Side-chain preferences of a nanobody designed against 5-formyltetrahydrofolate cyclo-ligase

A lone tryptophan stood out among the mostly polar residues of the site, where helices, strands and an acidic loop met on 5-formyltetrahydrofolate cyclo-ligase from Terasakiella. All structures and effects described here were computed rather than measured, with each outcome resting on an assessment of the predicted interface.

Target sequence: MLDLDDQKAQLRTKMLFKRKSISLSGQDVRLKETFFSTDLFTDYKKVAAYWPMAGELDVRALLHALSAEGRTCALPIVKKKHAPLVFLHWQTGDVLIKGAHGTQQPEPSVAELIPDLALVPLLGFDQKGGRLGFGGGYYDRTLEAYPQIKTIGVAFDEQEVDHIPMDVFDQKMDWILTPTRVIEIQEES

Starting nanobody: QLQLVESGGGLVQAGGSLRLSCTASGFKILMGWFRQGPGKEREFVASINKLGSRTNYADSVKGRFTISRDNAKNTLYLQMNSLKSEDTAVYYCAATNVYYPESVLPPSLMDYWGKGTRVTVSS

Co-folded model of the target and the binder:
Amino acid sequence: MLDLDDQKAQLRTKMLFKRKSISLSGQDVRLKETFFSTDLFTDYKKVAAYWPMAGELDVRALLHALSAEGRTCALPIVKKKHAPLVFLHWQTGDVLIKGAHGTQQPEPSVAELIPDLALVPLLGFDQKGGRLGFGGGYYDRTLEAYPQIKTIGVAFDEQEVDHIPMDVFDQKMDWILTPTRVIEIQEES
Amino acid sequence: QLQLVESGGGLVQAGGSLRLSCTASGFKILMGWFRQGPGKEREFVASINKLGSRTNYADSVKGRFTISRDNAKNTLYLQMNSLKSEDTAVYYCAATNVYYPESVLPPSLMDYWGKGTRVTVSS
């Protein structure tokens, strides 16, 4: 009988393998187009995104468009192990340096900010806003510390599953954005 | 559970106008109108996003029908002008939690349905 952590680990392995077969061609542009096709996000002026690792859905076309539109953009860093993420200002043209685990991030001296909207990477999602992350818990700690941040789980359509195992500390997304749709997550009974 | 209740249907002469209403217990990311004519499959008529900034229409109704919403009253409207006999149908209010950017939506994408209101256009 698997406990919750074992269920998540098994699902992560399955979803990482599944992700290898997903076509990446044109998904970045379609994601951008879908994001801007709705008016849901026009009032969020401080937008955090992630810089994609290999295999992640590439949000850079969207991030550059937000910067060009004049929004305040930010990228996350791990400043302290087991703590909330810190978001550092970023705009098109900024130099990025190599961070922990091969991530790209702004220089540490760059201004910090607290976003009002965050694009959150994931390995799997469900229609109830469950998100399967990479296991570090950083976004969950961040959203617990800053519950005012609204979240968009960014996903390929193929990353939908029927059910994400969730404990009481796991944070649900407010929306899911894929190249083809936006799912609004209902806080429901 | 979302409740959708249509009203405003009736008998109208060709060239006339009607306004349909749909009272909702809450709005979803995408709301719309569908219709089912005699002997036909249910088909898309119009859709509107949650904030009302984006609308889509079936080609057969563009320029004649206008979808709108009143957030204070949780009411969705369909203003139907220049009605034709082929507009005769039962009109359904529908909703989904999923926004699709496509201009025409199959009924299978909708999660919630009203019971419908009948519109008859006489010649």
């Amino acid at each position: 009988m698997l406990d919750l952590d074992d269920q998540k680990a098994q699902l992560r392995t399955k979803m990482l393998f599944k992700r290898k077969s997903i076509s990446l061609s044109g998904q970045d542009v379609r994601l951008k187009e879908t994001f801007f096709s709705t008016d849901l996000f026009t009032d969020y002026k401080k937008v955090a995104a992630y810089w994609p690792m290999a295999g992640e859905l590439d949000v850079r076309a969207l991030l550059h468009a937000l910067s060009a539109e004049g929004r305040t953009c930010a990228l996350p860093i791990v400043k302290k192990k087991h703590a909330p993420l810190v978001f550092l200002h970023w705009q098109t043209g900024d130099v990025l340096i190599k961070g922990a685990h091969g991530t790209q991030q702004p220089e540490p001296s760059v201004a910090e900010l607290i976003p009002d909207l965050a694009l959150v990477p994931l390995l799997g999602f469900d229609q109830k806003g469950g998100r399967l992350g990479f296991g570090g818990g950083y976004y969950d700690r961040t959203l617990e510390a800053y519950p005012q941040i609204k979240t968009i789980g960014v996903a390929f359509d193929e990353q939908e599953v029927d059910h994400i195992p969730m404990d009481v500390f796991d944070q649900k997304m407010d929306w899911i954005l894929t190249p083809t749709r936006v799912i609004e997550i209902q806080e429901e009974s | 559970q979302l409740q959708l209740v249509e009203s405003g249907g009736g008998l109208v002469q060709a060239g006339g106008s009607l306004r349909l209403s749909c009272t909702a217990s809450g709005f979803k990311i995408l709301m719309g109108w569908f219709r089912q004519g005699p002997g036909k499959e249910r088909e898309f008529v119009a859709s509107i996003n949650k904030l009302g900034s984006r609308t889509n229409y079936a080609d057969s109704v563009k320029g004649r029908f206008t979808i709108s919403r009143d957030n204070a009253k949780n009411t969705l409207y369909l203003q139907m002008n220049s009605l034709k006999s082929e507009d005769t149908a039962v009109y359904y209010c529908a909703a989904t939690n999923v926004y699709y950017p496509e201009s025409v939506l199959p009924p299978s994408l909708m999660d919630y349905w009203g019971k419908g209101t009948r519109v008859t256009v006489s010649s």

Numbering ran sequentially along each chain, not by an antibody scheme. In the starting model, binder Asn97 and Tyr99 paired through their backbones with target strand residues Glu184 and Val182, while binder Leu51 and Ser53 lay against target loop residue Asp39. Every mutation was in the binder, and each mutant was compared with its parent, the best design up to that point.

(1) Lys50Gly/Asn97Ser/Tyr99Trp made the modelled interaction much weaker. In the parent, Lys50 formed a salt bridge with target Glu184, Asn97 hydrogen-bonded to target Gln186, and Tyr99 rested on target Ser37 and Thr38. The mutant could not be placed reliably, so lost charge and added bulk remained only possible causes.

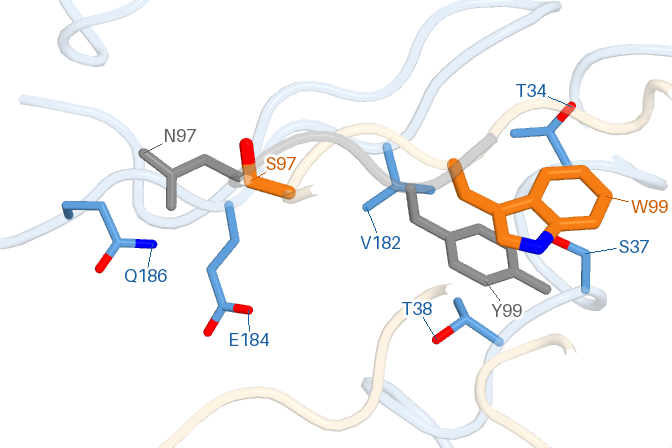
Tyr99Trp and Asn97Ser near target Ser37, Thr38, Val182 and Gln186, with old side chains gray, new ones orange and target residues blue. Throughout, dashed lines are the polar contacts of just the one model drawn; the text goes by what most predictions agree on, which may be fewer bonds.

(2) With Leu51Ile/Asn97Gln, the modelled interaction weakened sharply. Leu51 had lain against target Asp39, and Asn97 against target Gln186. Both mutations preserved chemical character while altering branching or length, which suggested a sensitivity to shape, but no dependable arrangement emerged to confirm it.

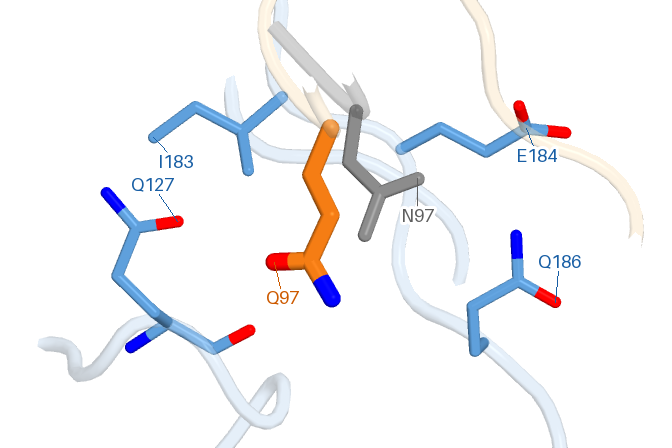
Asn97Gln beside target Gln127, Ile183, Glu184 and Gln186.

(3) Gly52Ala/Tyr100His greatly weakened the modelled interaction. Gly52 had only grazed target Asp39, whereas Tyr100 leaned on target Arg181. Alanine may have restricted the loop, or the smaller histidine ring may have covered the arginine less well; the mutant's position was too uncertain to tell.

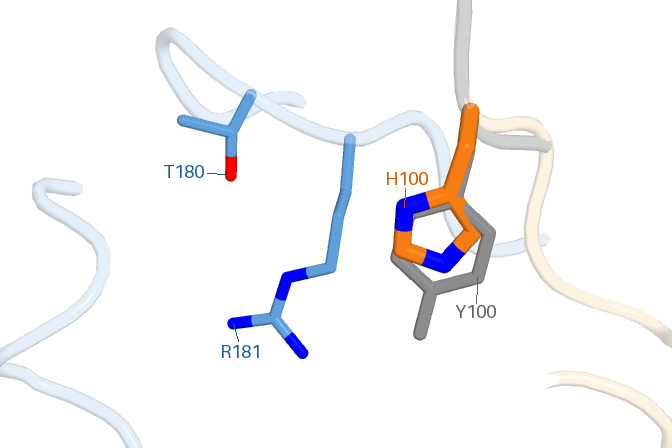
Tyr100His beside target Thr180 and Arg181.

(4) Lys28His/Ser53Lys/Asn97His gave a weaker modelled interaction. The parent's Lys28 and Asn97 hydrogen-bonded to target Gln186, and its Ser53 to target Asp39. A lysine near that aspartate offered a complementary charge in principle, but the new contacts were unresolved and no single mutation could be blamed.

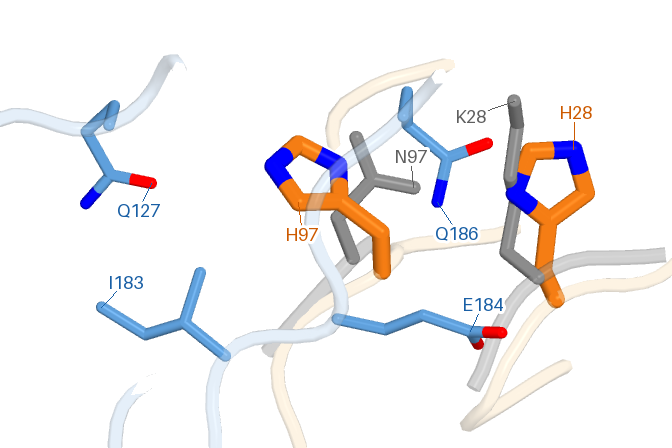
Asn97His and Lys28His near target Gln127, Ile183, Glu184 and Gln186.

(5) After Asn97Asp/Tyr99Leu/Tyr100Leu, the modelled interaction was far weaker. The mutations removed the aromatic rings that had met target Ser37, Thr38 and Arg181, and put an acid where the binder had paired with target Glu184. Poorer packing and charge repulsion were both plausible, although the mutant had no trustworthy placement.

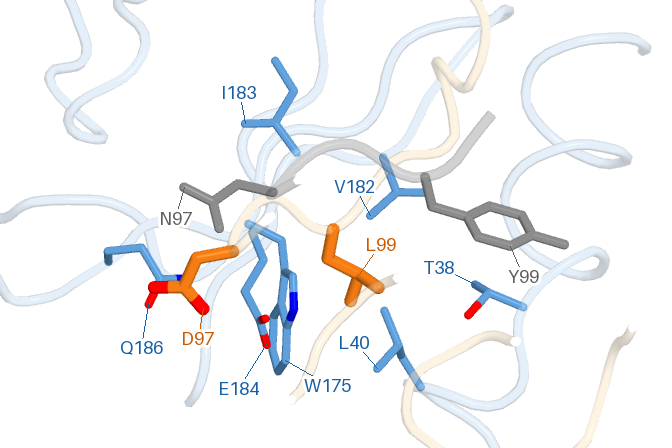
Tyr99Leu and Asn97Asp, overlaid on the parent's pose, near target Thr38, Val182, Glu184 and Gln186.

(6) Ile29Ala/Asn49Asp/Asn97Ser left the modelled interaction much weaker. Ile29 had nestled against target Leu40, Val182 and Glu184, Asn49 had brushed target Asp39, and Asn97 had bonded to target Gln186. The new geometry was uncertain, but shorter side chains and an acid close to that aspartate could each have contributed.

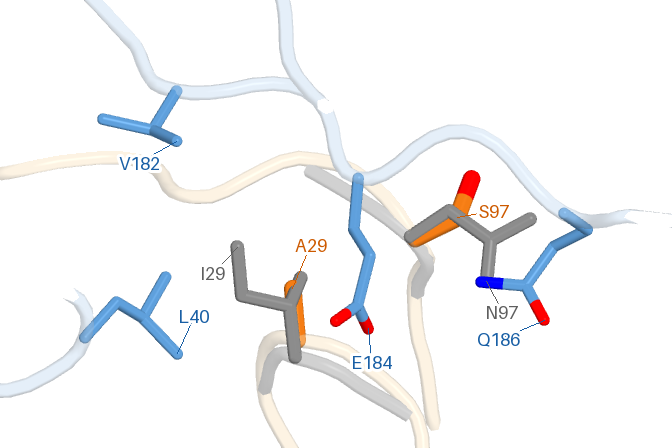
Asn97Ser and Ile29Ala, overlaid on the parent's pose, near target Leu40, Val182, Glu184 and Gln186.

(7) Lys50Arg/Pro101Asn made the modelled interaction much stronger, and this mutant became the parent. Whereas Lys50 had paired with target Glu184, Arg50 formed salt bridges with target Asp39 and Asp43 and bonded to the former's backbone, a role suited to its broad guanidinium group. Pro101 had made only glancing contacts, but Asn101 lay against target Thr34 and formed a backbone hydrogen bond with target Thr180, extending the strand pairing. Binder Asn49, Leu51 and Tyr99 also gained hydrogen bonds, although Ile29 left target Leu40. The credit could not be divided between the mutations.

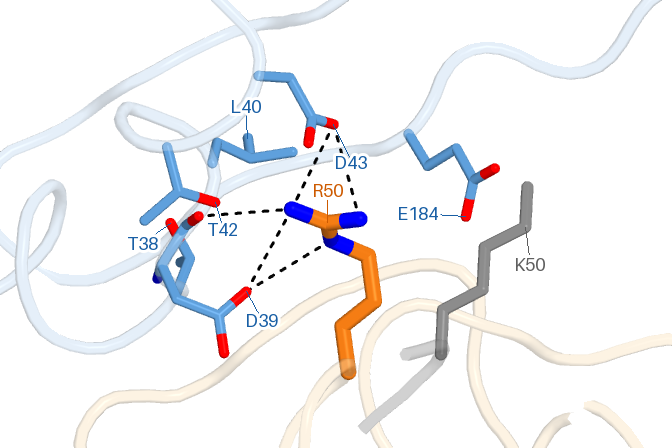
Lys50Arg among target Asp39, Leu40, Asp43 and Glu184.

(8) With Arg54Thr/Asn101Pro/Glu102Thr, the modelled interaction became far weaker. Pro101 touched target Thr34 and Thr180 but lost the backbone bond to the latter, consistent with proline's lack of an amide hydrogen. Thr54 bonded to the backbone of target Ser37, where arginine had packed, and binder position 102 made no lasting contact in either form. Proline was a likely cause, though Asn97 also traded its bond to target Gln186 for one to the backbone of target Glu184.

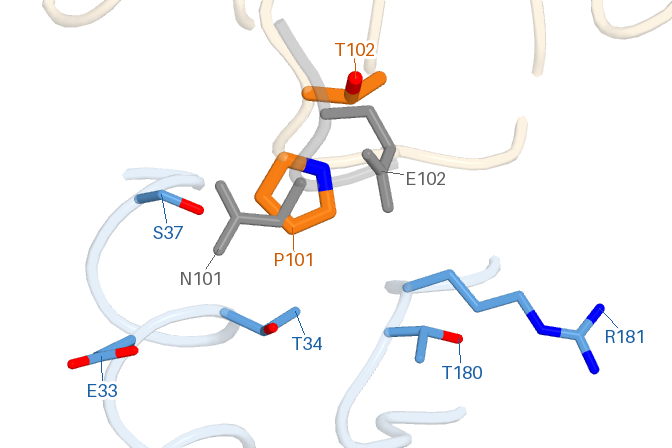
Asn101Pro and Glu102Thr near target Thr34, Ser37, Thr180 and Arg181.

(9) Lys28Leu/Arg50Thr/Asn101Pro weakened the modelled interaction severely. The mutant found no reliable position on the target. It lacked the amine that had bonded to target Gln186, the charge that had engaged target Asp39 and Asp43, and the backbone donor facing target Thr180, any of which might have mattered.

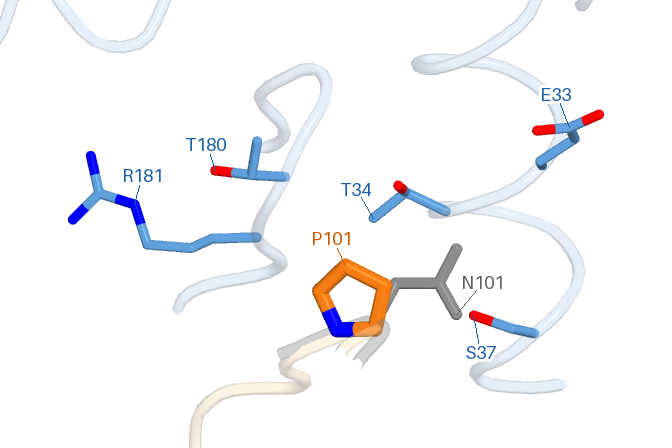
Asn101Pro, overlaid on the parent's pose, near target Thr34, Ser37 and Thr180.

(10) Lys28Arg/Asn97His/Tyr99Phe gave a stronger modelled interaction and was carried forward as the parent. Arg28 kept the hydrogen bond to target Gln186. His97 lost its own bond to that glutamine but packed against it and target Glu184, with backbone pairing intact. Phe99 retained its contacts with target Ser37, Thr38 and Val182 while giving up the hydroxyl's bonds to the serine, which gained a bond from binder Arg54. The hydroxyl thus appeared dispensable, and Asn97His, also present in mutant 4, was acceptable in this setting, though the source of the gain was not isolated.

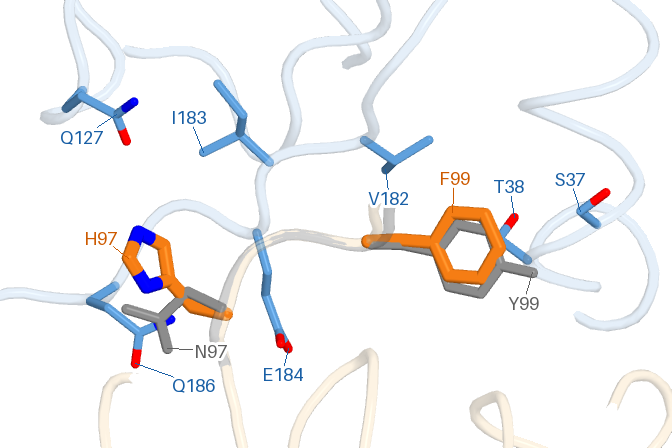
Tyr99Phe and Asn97His near target Ser37, Thr38, Val182, Glu184 and Gln186.

(11) Under Ile29Leu/Arg50Thr/His97Ser, the modelled interaction grew much weaker. Threonine could not reproduce the salt bridges from Arg50 to target Asp39 and Asp43, and serine offered less surface than His97 to target Glu184 and Gln186. These seemed likelier causes than the conservative change beside target Val182, but the mutant's contacts could not be established.

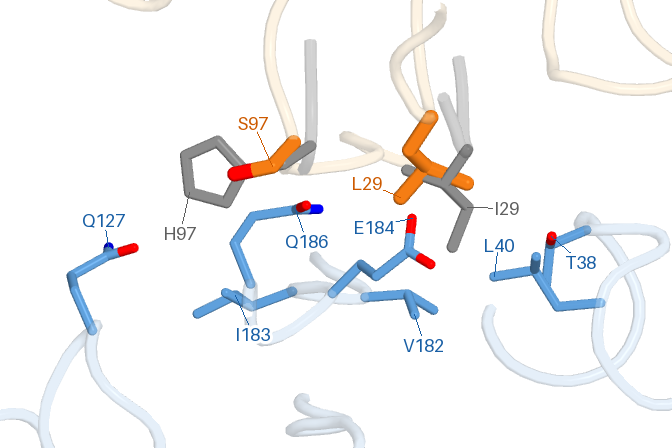
His97Ser and Ile29Leu near target Leu40, Val182, Glu184 and Gln186.

(12) Ile29Leu/Arg54Ile left the modelled interaction essentially unchanged, and the parent was retained. Leu29 kept the contacts with target Val182 and Glu184 and also reached target Thr38 and Leu40. Ile54 still touched target Ser37 but could not hydrogen-bond to it. Nearby, Arg50 lost its salt bridge with target Asp39 and gained a bond to target Thr42, so gains and losses may have cancelled.

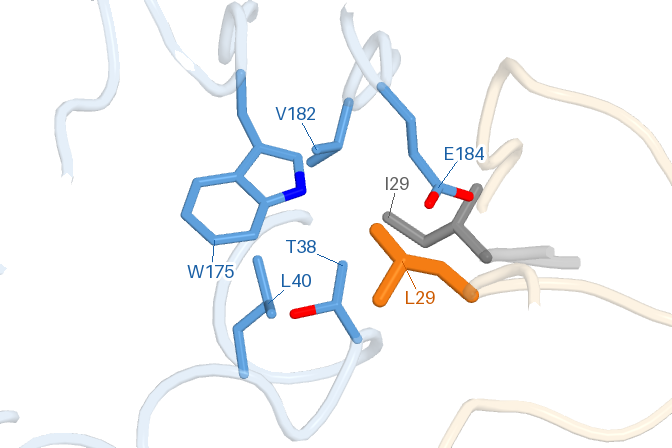
Ile29Leu among target Thr38, Leu40, Trp175, Val182 and Glu184.

(13) Ile29Leu/Leu51Pro/Arg54Ile weakened the modelled interaction. Only Leu51Pro distinguished it from the preceding mutant, which implicated the proline. Pro51 rested on target Thr38 and Asp39 but could not donate the backbone hydrogen bond that Leu51 had made to the aspartate. Binder Asn49 and Arg50 also lost hydrogen bonds to that residue, suggesting that the surrounding network had been disturbed.

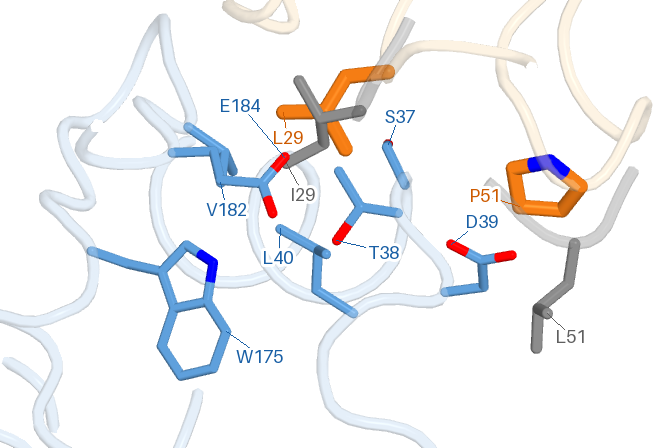
Ile29Leu and Leu51Pro near target Thr38, Asp39, Leu40 and Val182.

(14) His97Tyr/Phe99Ser/Tyr100Leu produced a far weaker modelled interaction. The mutations enlarged the ring beside target Glu184 and Gln186 and removed those against target Ser37, Thr38 and Arg181. As in mutant 5, lost aromatic packing was a reasonable inference, but the predicted complex was too uncertain to test it.

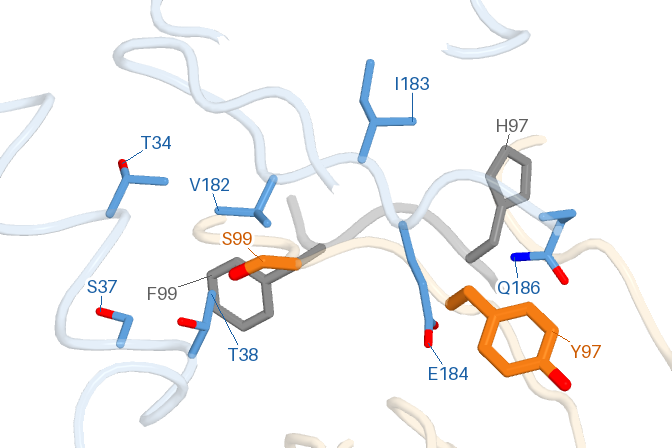
His97Tyr and Phe99Ser, overlaid on the parent's pose, near target Ser37, Thr38, Glu184 and Gln186.

(15) With Asn101Leu/Tyr112Arg, the modelled interaction stayed about the same, and neither mutation was kept. Leu101 gave up the asparagine's contacts with target Thr34 and leaned on target Glu33, yet preserved the backbone bond to target Thr180. Tyr112 had only skimmed target Gln186, and Arg112 found no steady partner. The backbone at binder position 101 therefore seemed more important than its side chain.

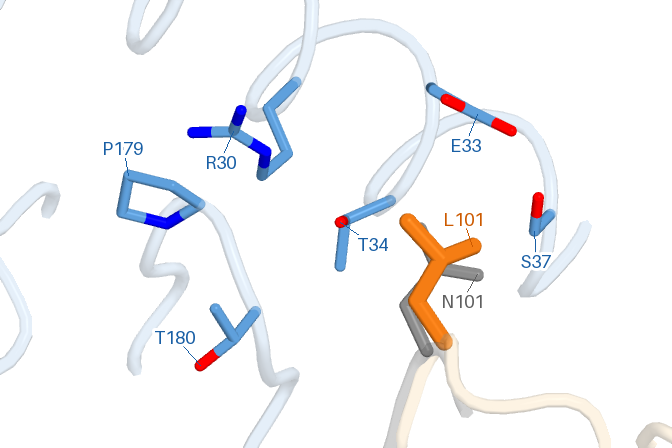
Asn101Leu near target Glu33, Thr34, Pro179 and Thr180.

(16) Leu51Trp/Phe99Asn/Tyr112Asp made the modelled interaction much weaker. Trp51 preserved the leucine's contacts with target Asp39, and Asp112 had no persistent contact. Asn99 kept the backbone pairing with target Val182 and bonded to target Ser37, but lost the ring's packing on that serine and target Thr38. This loss was the most evident explanation, although it was not isolated, and binder Ile29 and Asn49 also lost hydrogen bonds.

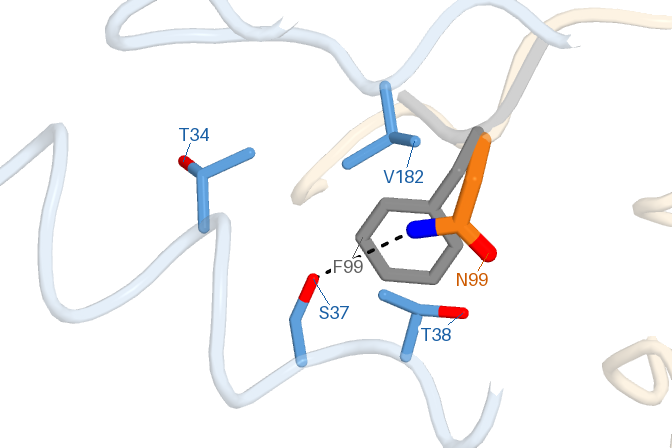
Phe99Asn beside target Thr34, Ser37, Thr38 and Val182.

The best design overall was mutant 10, which carried Lys28Arg/Lys50Arg/Asn97His/Tyr99Phe/Pro101Asn. Its modelled interaction was much stronger than that of the starting nanobody, and its interface was predicted with moderate confidence.

Final nanobody: QLQLVESGGGLVQAGGSLRLSCTASGFRILMGWFRQGPGKEREFVASINRLGSRTNYADSVKGRFTISRDNAKNTLYLQMNSLKSEDTAVYYCAATHVFYNESVLPPSLMDYWGKGTRVTVSS

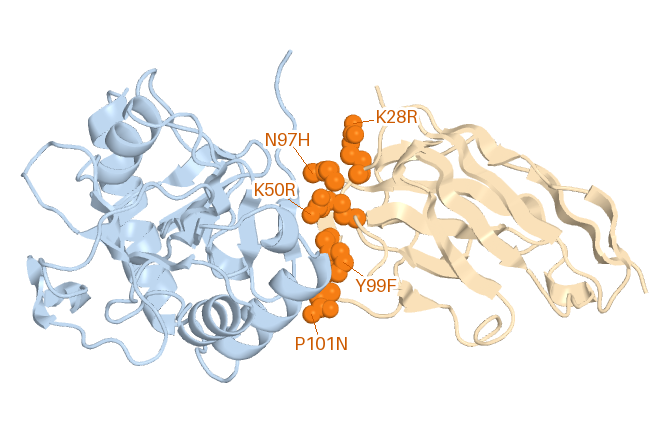
The whole final complex, with the target pale blue, the binder pale orange and side chains that differ from the start as orange spheres.

Taken together, the predictions favored a binder whose backbone at positions 97, 99 and 101 paired with target Glu184, Val182 and Thr180. The better designs held phenylalanine or tyrosine at 99 against target Ser37 and Thr38, histidine or asparagine at 97, and Val98 and Tyr100 against target Arg181. At target Asp39 and Asp43 they presented Arg50, supported by polar Asn49 and Ser53 and a free backbone amide at 51. Isoleucine or leucine suited binder position 29 beside target Val182, and arginine or lysine at 28 reached target Gln186. Binder positions 54 and 112, and the side chain at 101, appeared more tolerant.

The predictions disfavored proline at binder position 51 and probably at 101, where the backbone supplied hydrogen bonds. They also went against mutants with a small, uncharged residue at 50, a non-aromatic residue or tryptophan at 99, or a replacement for Tyr100, although each of these was seen only alongside other mutations.